Substitutions in an antibody Fv against a DUF2846 domain-containing protein

The target is a DUF2846 domain-containing protein from Pseudomonadota: MSAIPRLAFATLIQSLSLVATSAAPGPSELTGAQIKTVFVGNVISEGAHWSAYLLPDGRTKSIELGRPHQGHWKIVGKELCVSISTGVEPECWTVLRKGKAYLLRAHGQDLYEVTPEPLSSKYPFD

The starting Fv, with heavy and light chains each numbered sequentially: VH: QVQLVQSGAEVKKPGASVKVSCKASGYNFLARYIHWVRQAPGQGLEWMGETKVYRGRTTYNEKFKGKATMTRDTSTSTAYMELSSLRSEDTAVYYCTIRHSLKKDADYWGQGTLVTVSS VL: DIVMTQTPLSLSVTPGQPASISCRSSQSVVNFNGNDYLEWYLQKPGQSPKLLIYKVSNRASGVPDRFSGSGSGTDFTLKISRVEAEDVGVYYCFQYHGEQRTFGQGTKLEIK

All structures and outcomes here are computational predictions, not laboratory measurements.

1. Heavy Y33Q makes predicted binding far weaker than that of the starting design. Heavy Tyr33, in CDR-H1, rests against target His49 and hydrogen-bonds to target Glu64. With glutamine, the complex cannot be modelled reliably, perhaps because a flexible amide cannot replace the ring's packing. The start remains the working design.

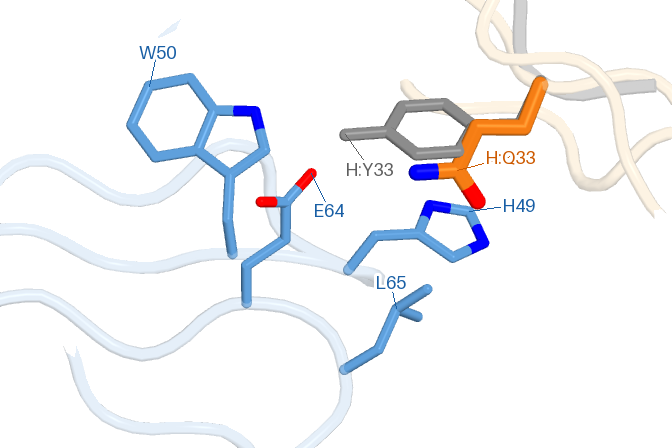
Heavy Y33Q, with the old side chain gray, the new one orange, and target His49, Trp50, Glu64 and Leu65 blue. Only one of the repeated predictions is pictured each time, with dashes for its possible hydrogen bonds; the description keeps to bonds found in a majority of the models.

2. With heavy Y33H, predicted binding is again far weaker, and the substitution is dropped. No dependable binding arrangement emerges. Histidine is aromatic but shorter than tyrosine, which suggests that engaging target His49 and Glu64 also takes tyrosine's reach or its hydroxyl.

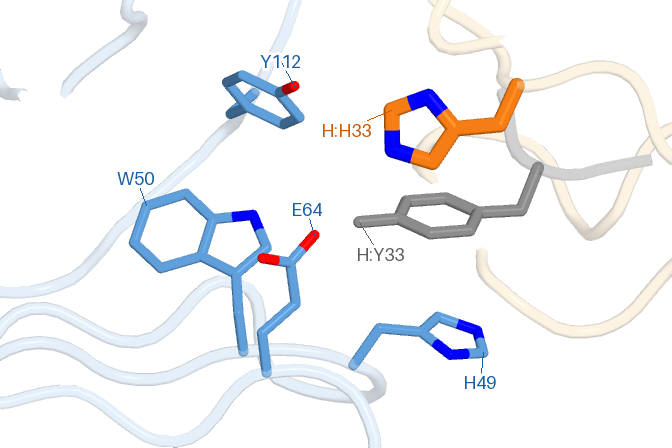
Heavy Y33H beside target His49, Trp50, Glu64 and Tyr112.

3. Heavy A106S gives far stronger predicted binding and enters the working design. Neither alanine nor serine at this CDR-H3 position touches the target consistently, so direct contacts do not explain the gain. Heavy Leu102 does begin to pack against target Tyr112, hinting that serine influences how the loop sits.

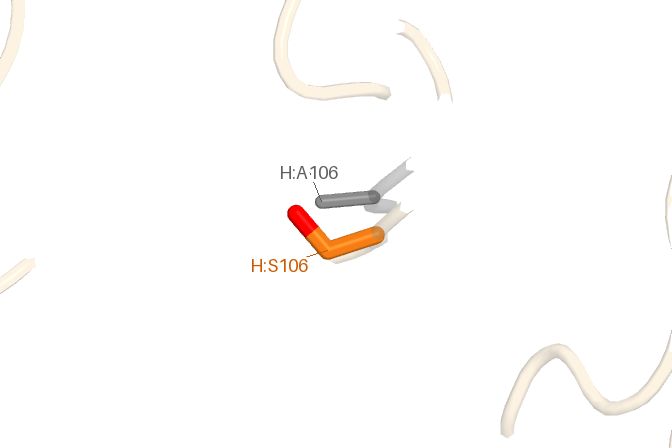
Heavy A106S, with no target residue near enough to draw.

4. Predicted binding is weaker with light G98W, which is not kept. The CDR-L3 glycine grazes target Leu65 and Gly66, while tryptophan, for all its bulk, only brushes Leu65. Heavy Arg57 gains a hydrogen bond to target Ser85, but light Phe32 loses its packing against target His49. The indole may unsettle its surroundings while adding little contact.

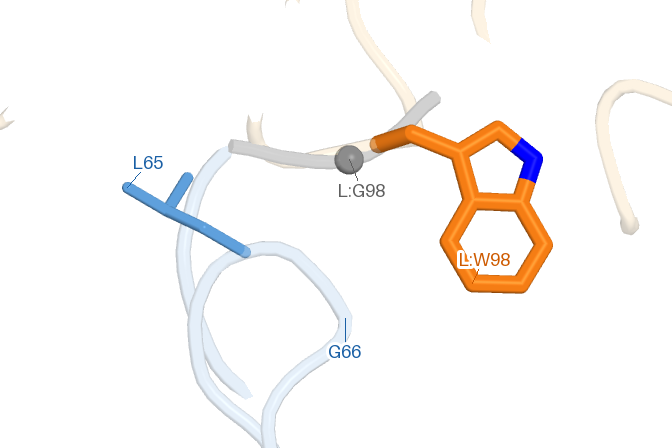
Light G98W next to target Leu65 and Gly66.

5. Heavy A31K and R57T together leave predicted binding far weaker and are discarded. In the working design, heavy Ala31 sits against target Leu111 and heavy Arg57 against target Val88. The variant has no trustworthy placement. Lysine may crowd a nonpolar contact, or threonine may be too short, but this round cannot separate the two.

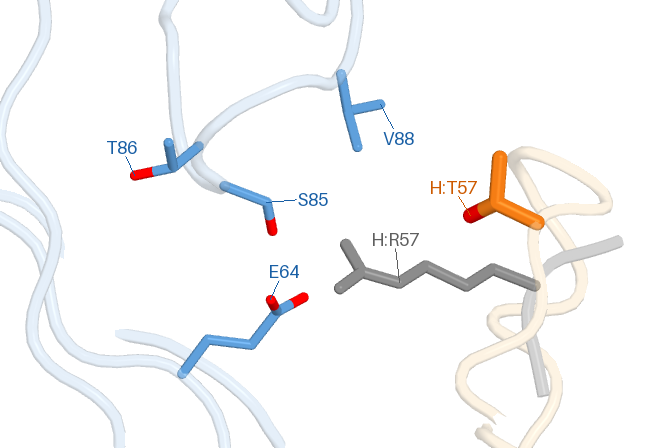
Heavy R57T with target Glu64, Ser85, Thr86 and Val88.

6. Combining heavy N28T and E50L with light F32I and N33D yields weaker predicted binding, so the working design stands. The heavy substitutions give up hydrogen bonds to target Gln109, Asp110 and His49. Light Ile32 retains only Ser51 and Ile63 from the broader target patch that phenylalanine covers. Light Asp33 merely skims target Ser45, whereas asparagine hydrogen-bonds to Ser45, Ser51 and the Gly47 backbone. New contacts, including a hydrogen bond from heavy His35 to target His49, apparently fail to compensate.

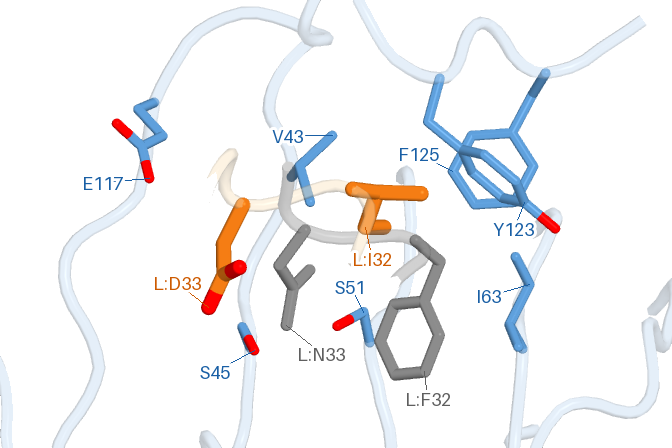
Light F32I and N33D near target Ser45, Ser51, Ile63 and Tyr123, with the old binder laid onto the new pose.

7. Heavy L102I makes predicted binding stronger and is carried forward. Leucine contacts target Tyr112 and Glu113; isoleucine keeps both and adds Asp110 and Leu111. Branching closer to the backbone probably fits this target strand better. The heavy Leu30 backbone also gains a hydrogen bond to target Gln109, although those from heavy Asn28 to Gln109 and heavy Tyr54 to target His107 disappear.

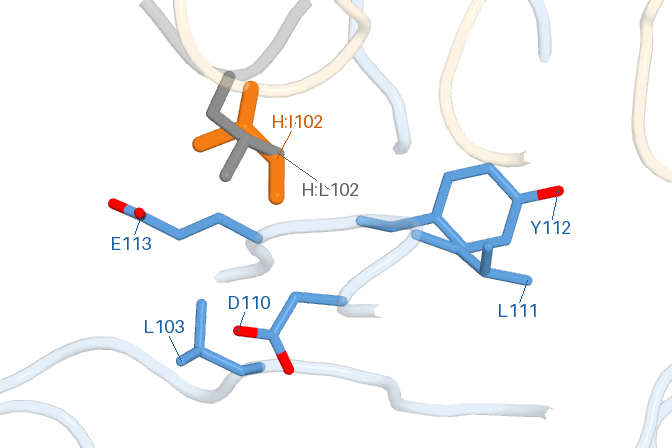
Heavy L102I against target Asp110, Leu111, Tyr112 and Glu113.

8. After heavy L30T and Y54D, predicted binding is far weaker, and neither is retained. Threonine loses leucine's hold on target His107 and Gln109. Heavy Tyr54, in CDR-H2, lies against target Glu91, Ala106, His107 and Leu111, whereas aspartate puts a negative charge near Glu91. The salt bridge from heavy Lys52 to target Glu64 also breaks. Lost packing and repulsion plausibly both contribute.

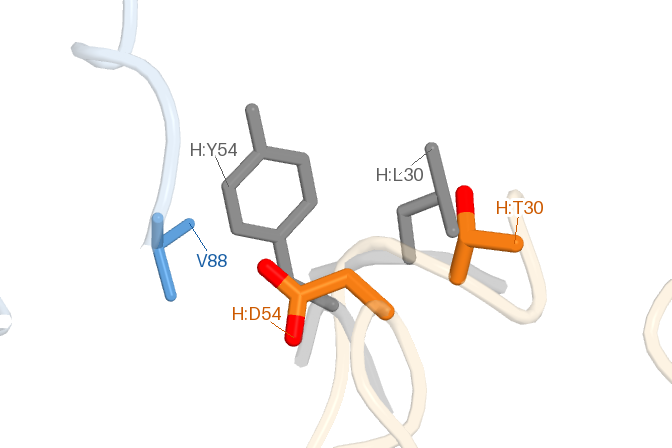
Heavy Y54D and L30T with target Val88, the old binder superimposed on the new pose.

9. Heavy R57W and S101K with light F32E and E99Y produce far weaker predicted binding and are set aside. The original heavy residues form a salt bridge to target Glu64 and a hydrogen bond to the target Leu111 backbone. Light Phe32 covers a largely nonpolar patch, and light Glu99 pairs with target Arg67. The variant cannot be positioned with confidence, leaving the decisive change unknown.

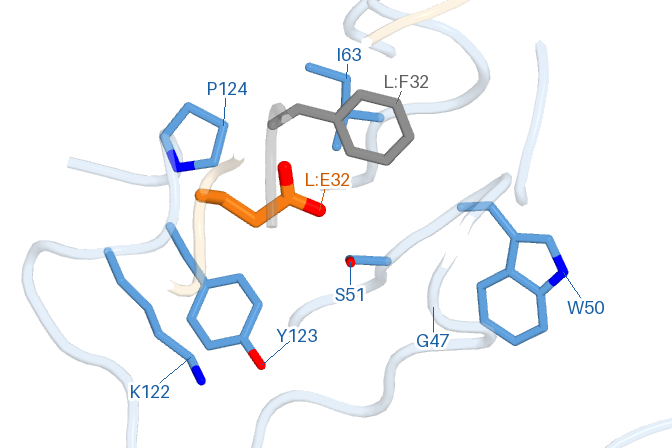
Light F32E near target Trp50, Ile63 and Pro124, with the variant laid onto the earlier pose.

10. Heavy N28Q leaves predicted binding essentially unchanged and is not adopted. Asparagine by now only grazes target Gln109 and Asp110, and glutamine grazes Gln109 alone. Light Tyr37 loses its hydrogen bond to the target Gly47 backbone at no evident cost. Either amide seems acceptable at this loosely engaged position.

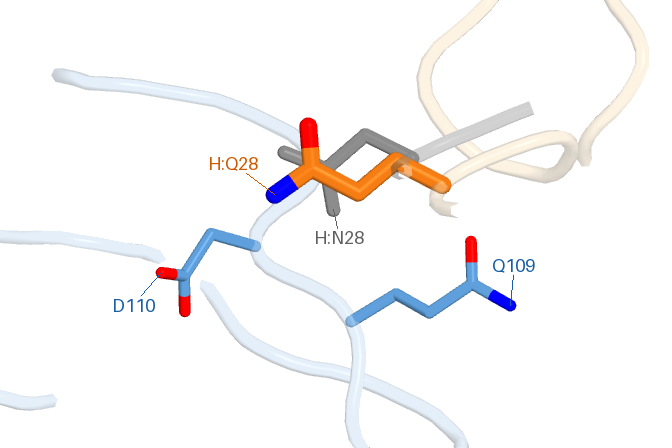
Heavy N28Q beside target Gln109 and Asp110.

11. Predicted binding becomes weaker with heavy R32L, K52R and I102L plus light N31Q, and the set is rejected. Heavy position 32 stays out of steady contact, light position 31 remains marginal, and heavy Arg52 preserves the salt bridges to target Glu64 and Glu91. The binder shifts, losing hydrogen bonds to target Gln109 and His49, while heavy Leu102 relinquishes target Asp110 and Leu111. Given round 7, that reversion probably contributes.

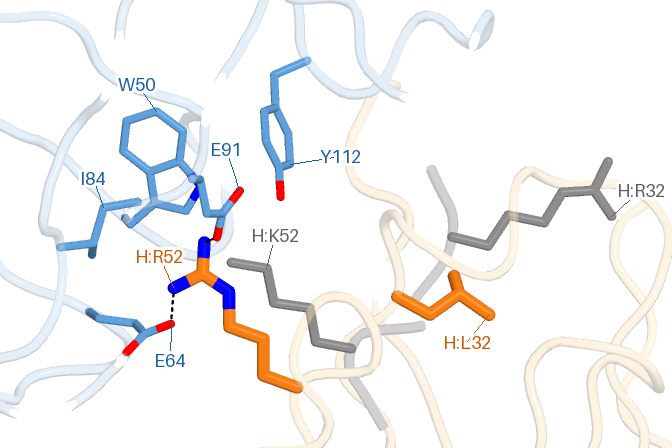
Heavy K52R and R32L with target Trp50, Glu64, Glu91 and Tyr112.

12. Light Y96Q and E99D bring stronger predicted binding, and both join the working design. Glutamine packs against target Ala48 as tyrosine does. Aspartate preserves the main-chain hydrogen bond with target Leu65 but loses the packing there and the salt bridge to target Arg67. Light Phe32 and Tyr37 also shed interactions, so the contacts leave this gain unexplained.

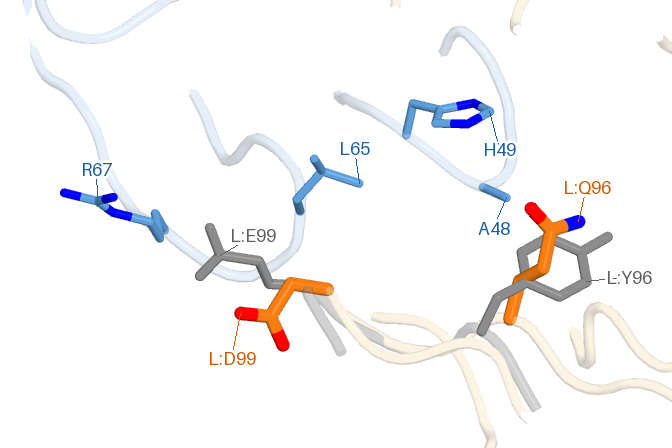
Light E99D and Y96Q with target Ala48, His49, Leu65 and Arg67.

13. Heavy Y33V, Y54R, R55H and T59S make predicted binding far weaker and are abandoned. They replace both tyrosines discussed above, an arginine that hydrogen-bonds to the backbone of target Glu89 and Pro90, and a threonine resting on target Leu65. No reliable complex results. Rounds 1 and 2 suggest that losing heavy Tyr33 could suffice.

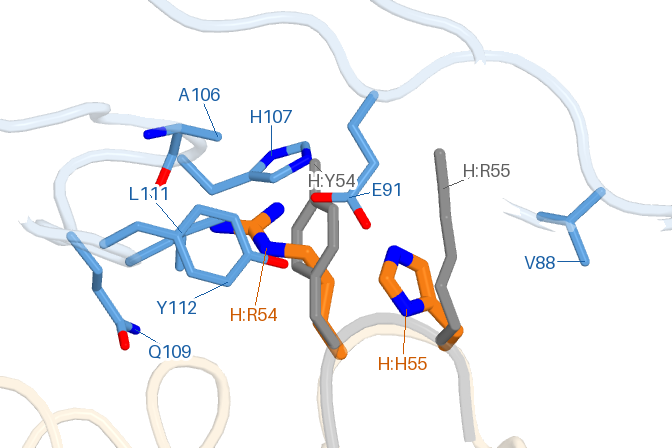
Heavy Y54R and R55H near target Val88, Glu91, His107 and Leu111, with the variant placed on the earlier pose.

14. With heavy R32L, V53A and D107N plus light G98E, predicted binding is stronger, and all are kept. The heavy positions make no lasting target contact before or after, while light Glu98 packs against target Leu65 and Gly66, which glycine only brushes. Heavy Tyr33 gains a hydrogen bond to target Glu46, and heavy Glu50 settles against target His49. Heavy Lys52 trades its salt bridges for packing on target Tyr112, and heavy Ala31 no longer packs against target Leu111. No single substitution can be credited.

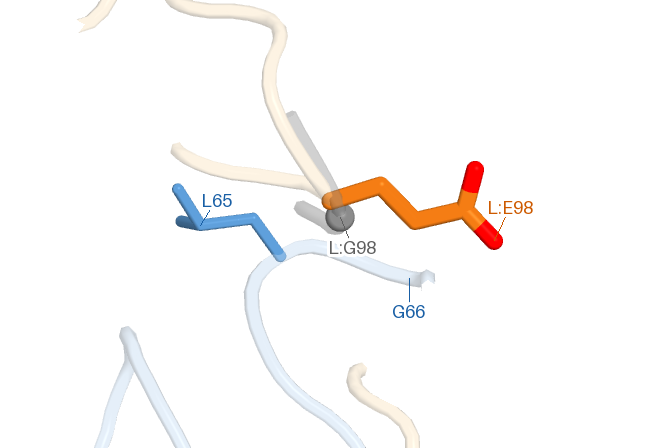
Light G98E against target Leu65 and Gly66.

The design from round 14 is the best overall, with far stronger predicted binding than the start: VH: QVQLVQSGAEVKKPGASVKVSCKASGYNFLALYIHWVRQAPGQGLEWMGETKAYRGRTTYNEKFKGKATMTRDTSTSTAYMELSSLRSEDTAVYYCTIRHSIKKDSNYWGQGTLVTVSS VL: DIVMTQTPLSLSVTPGQPASISCRSSQSVVNFNGNDYLEWYLQKPGQSPKLLIYKVSNRASGVPDRFSGSGSGTDFTLKISRVEAEDVGVYYCFQQHEDQRTFGQGTKLEIK

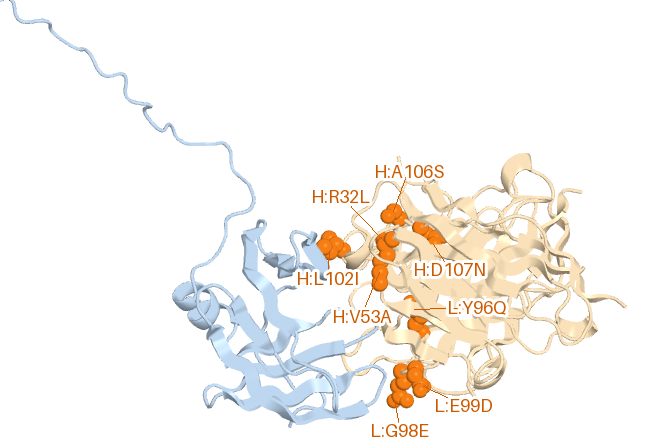
The final complex, with the target pale blue, the binder pale orange, and side chains that differ from the start as orange spheres.

Against this target, the predictions favor tyrosine at heavy 33 beside target His49, isoleucine at heavy 102 along target Asp110 to Glu113, and serine at heavy 106, which probably acts indirectly. Single substitutions support each choice.

Grouped substitutions suggest, less firmly, keeping heavy Leu30 against target Gln109, aromatic rings at heavy 54 and light 32, and arginines at heavy 55 and 57 near the target's glutamates. Heavy Glu50, heavy Ser101 and light Asn33 supply hydrogen bonds. In CDR-L3, the favored combination is light Gln96, Glu98 and Asp99.

The predictions disfavor glutamine or histidine at heavy 33, tryptophan at light 98 and, more tentatively, charged replacements for heavy Tyr54 or light Phe32. Close fit appears to matter more than preserving every salt bridge, since several disappear as predicted binding grows stronger.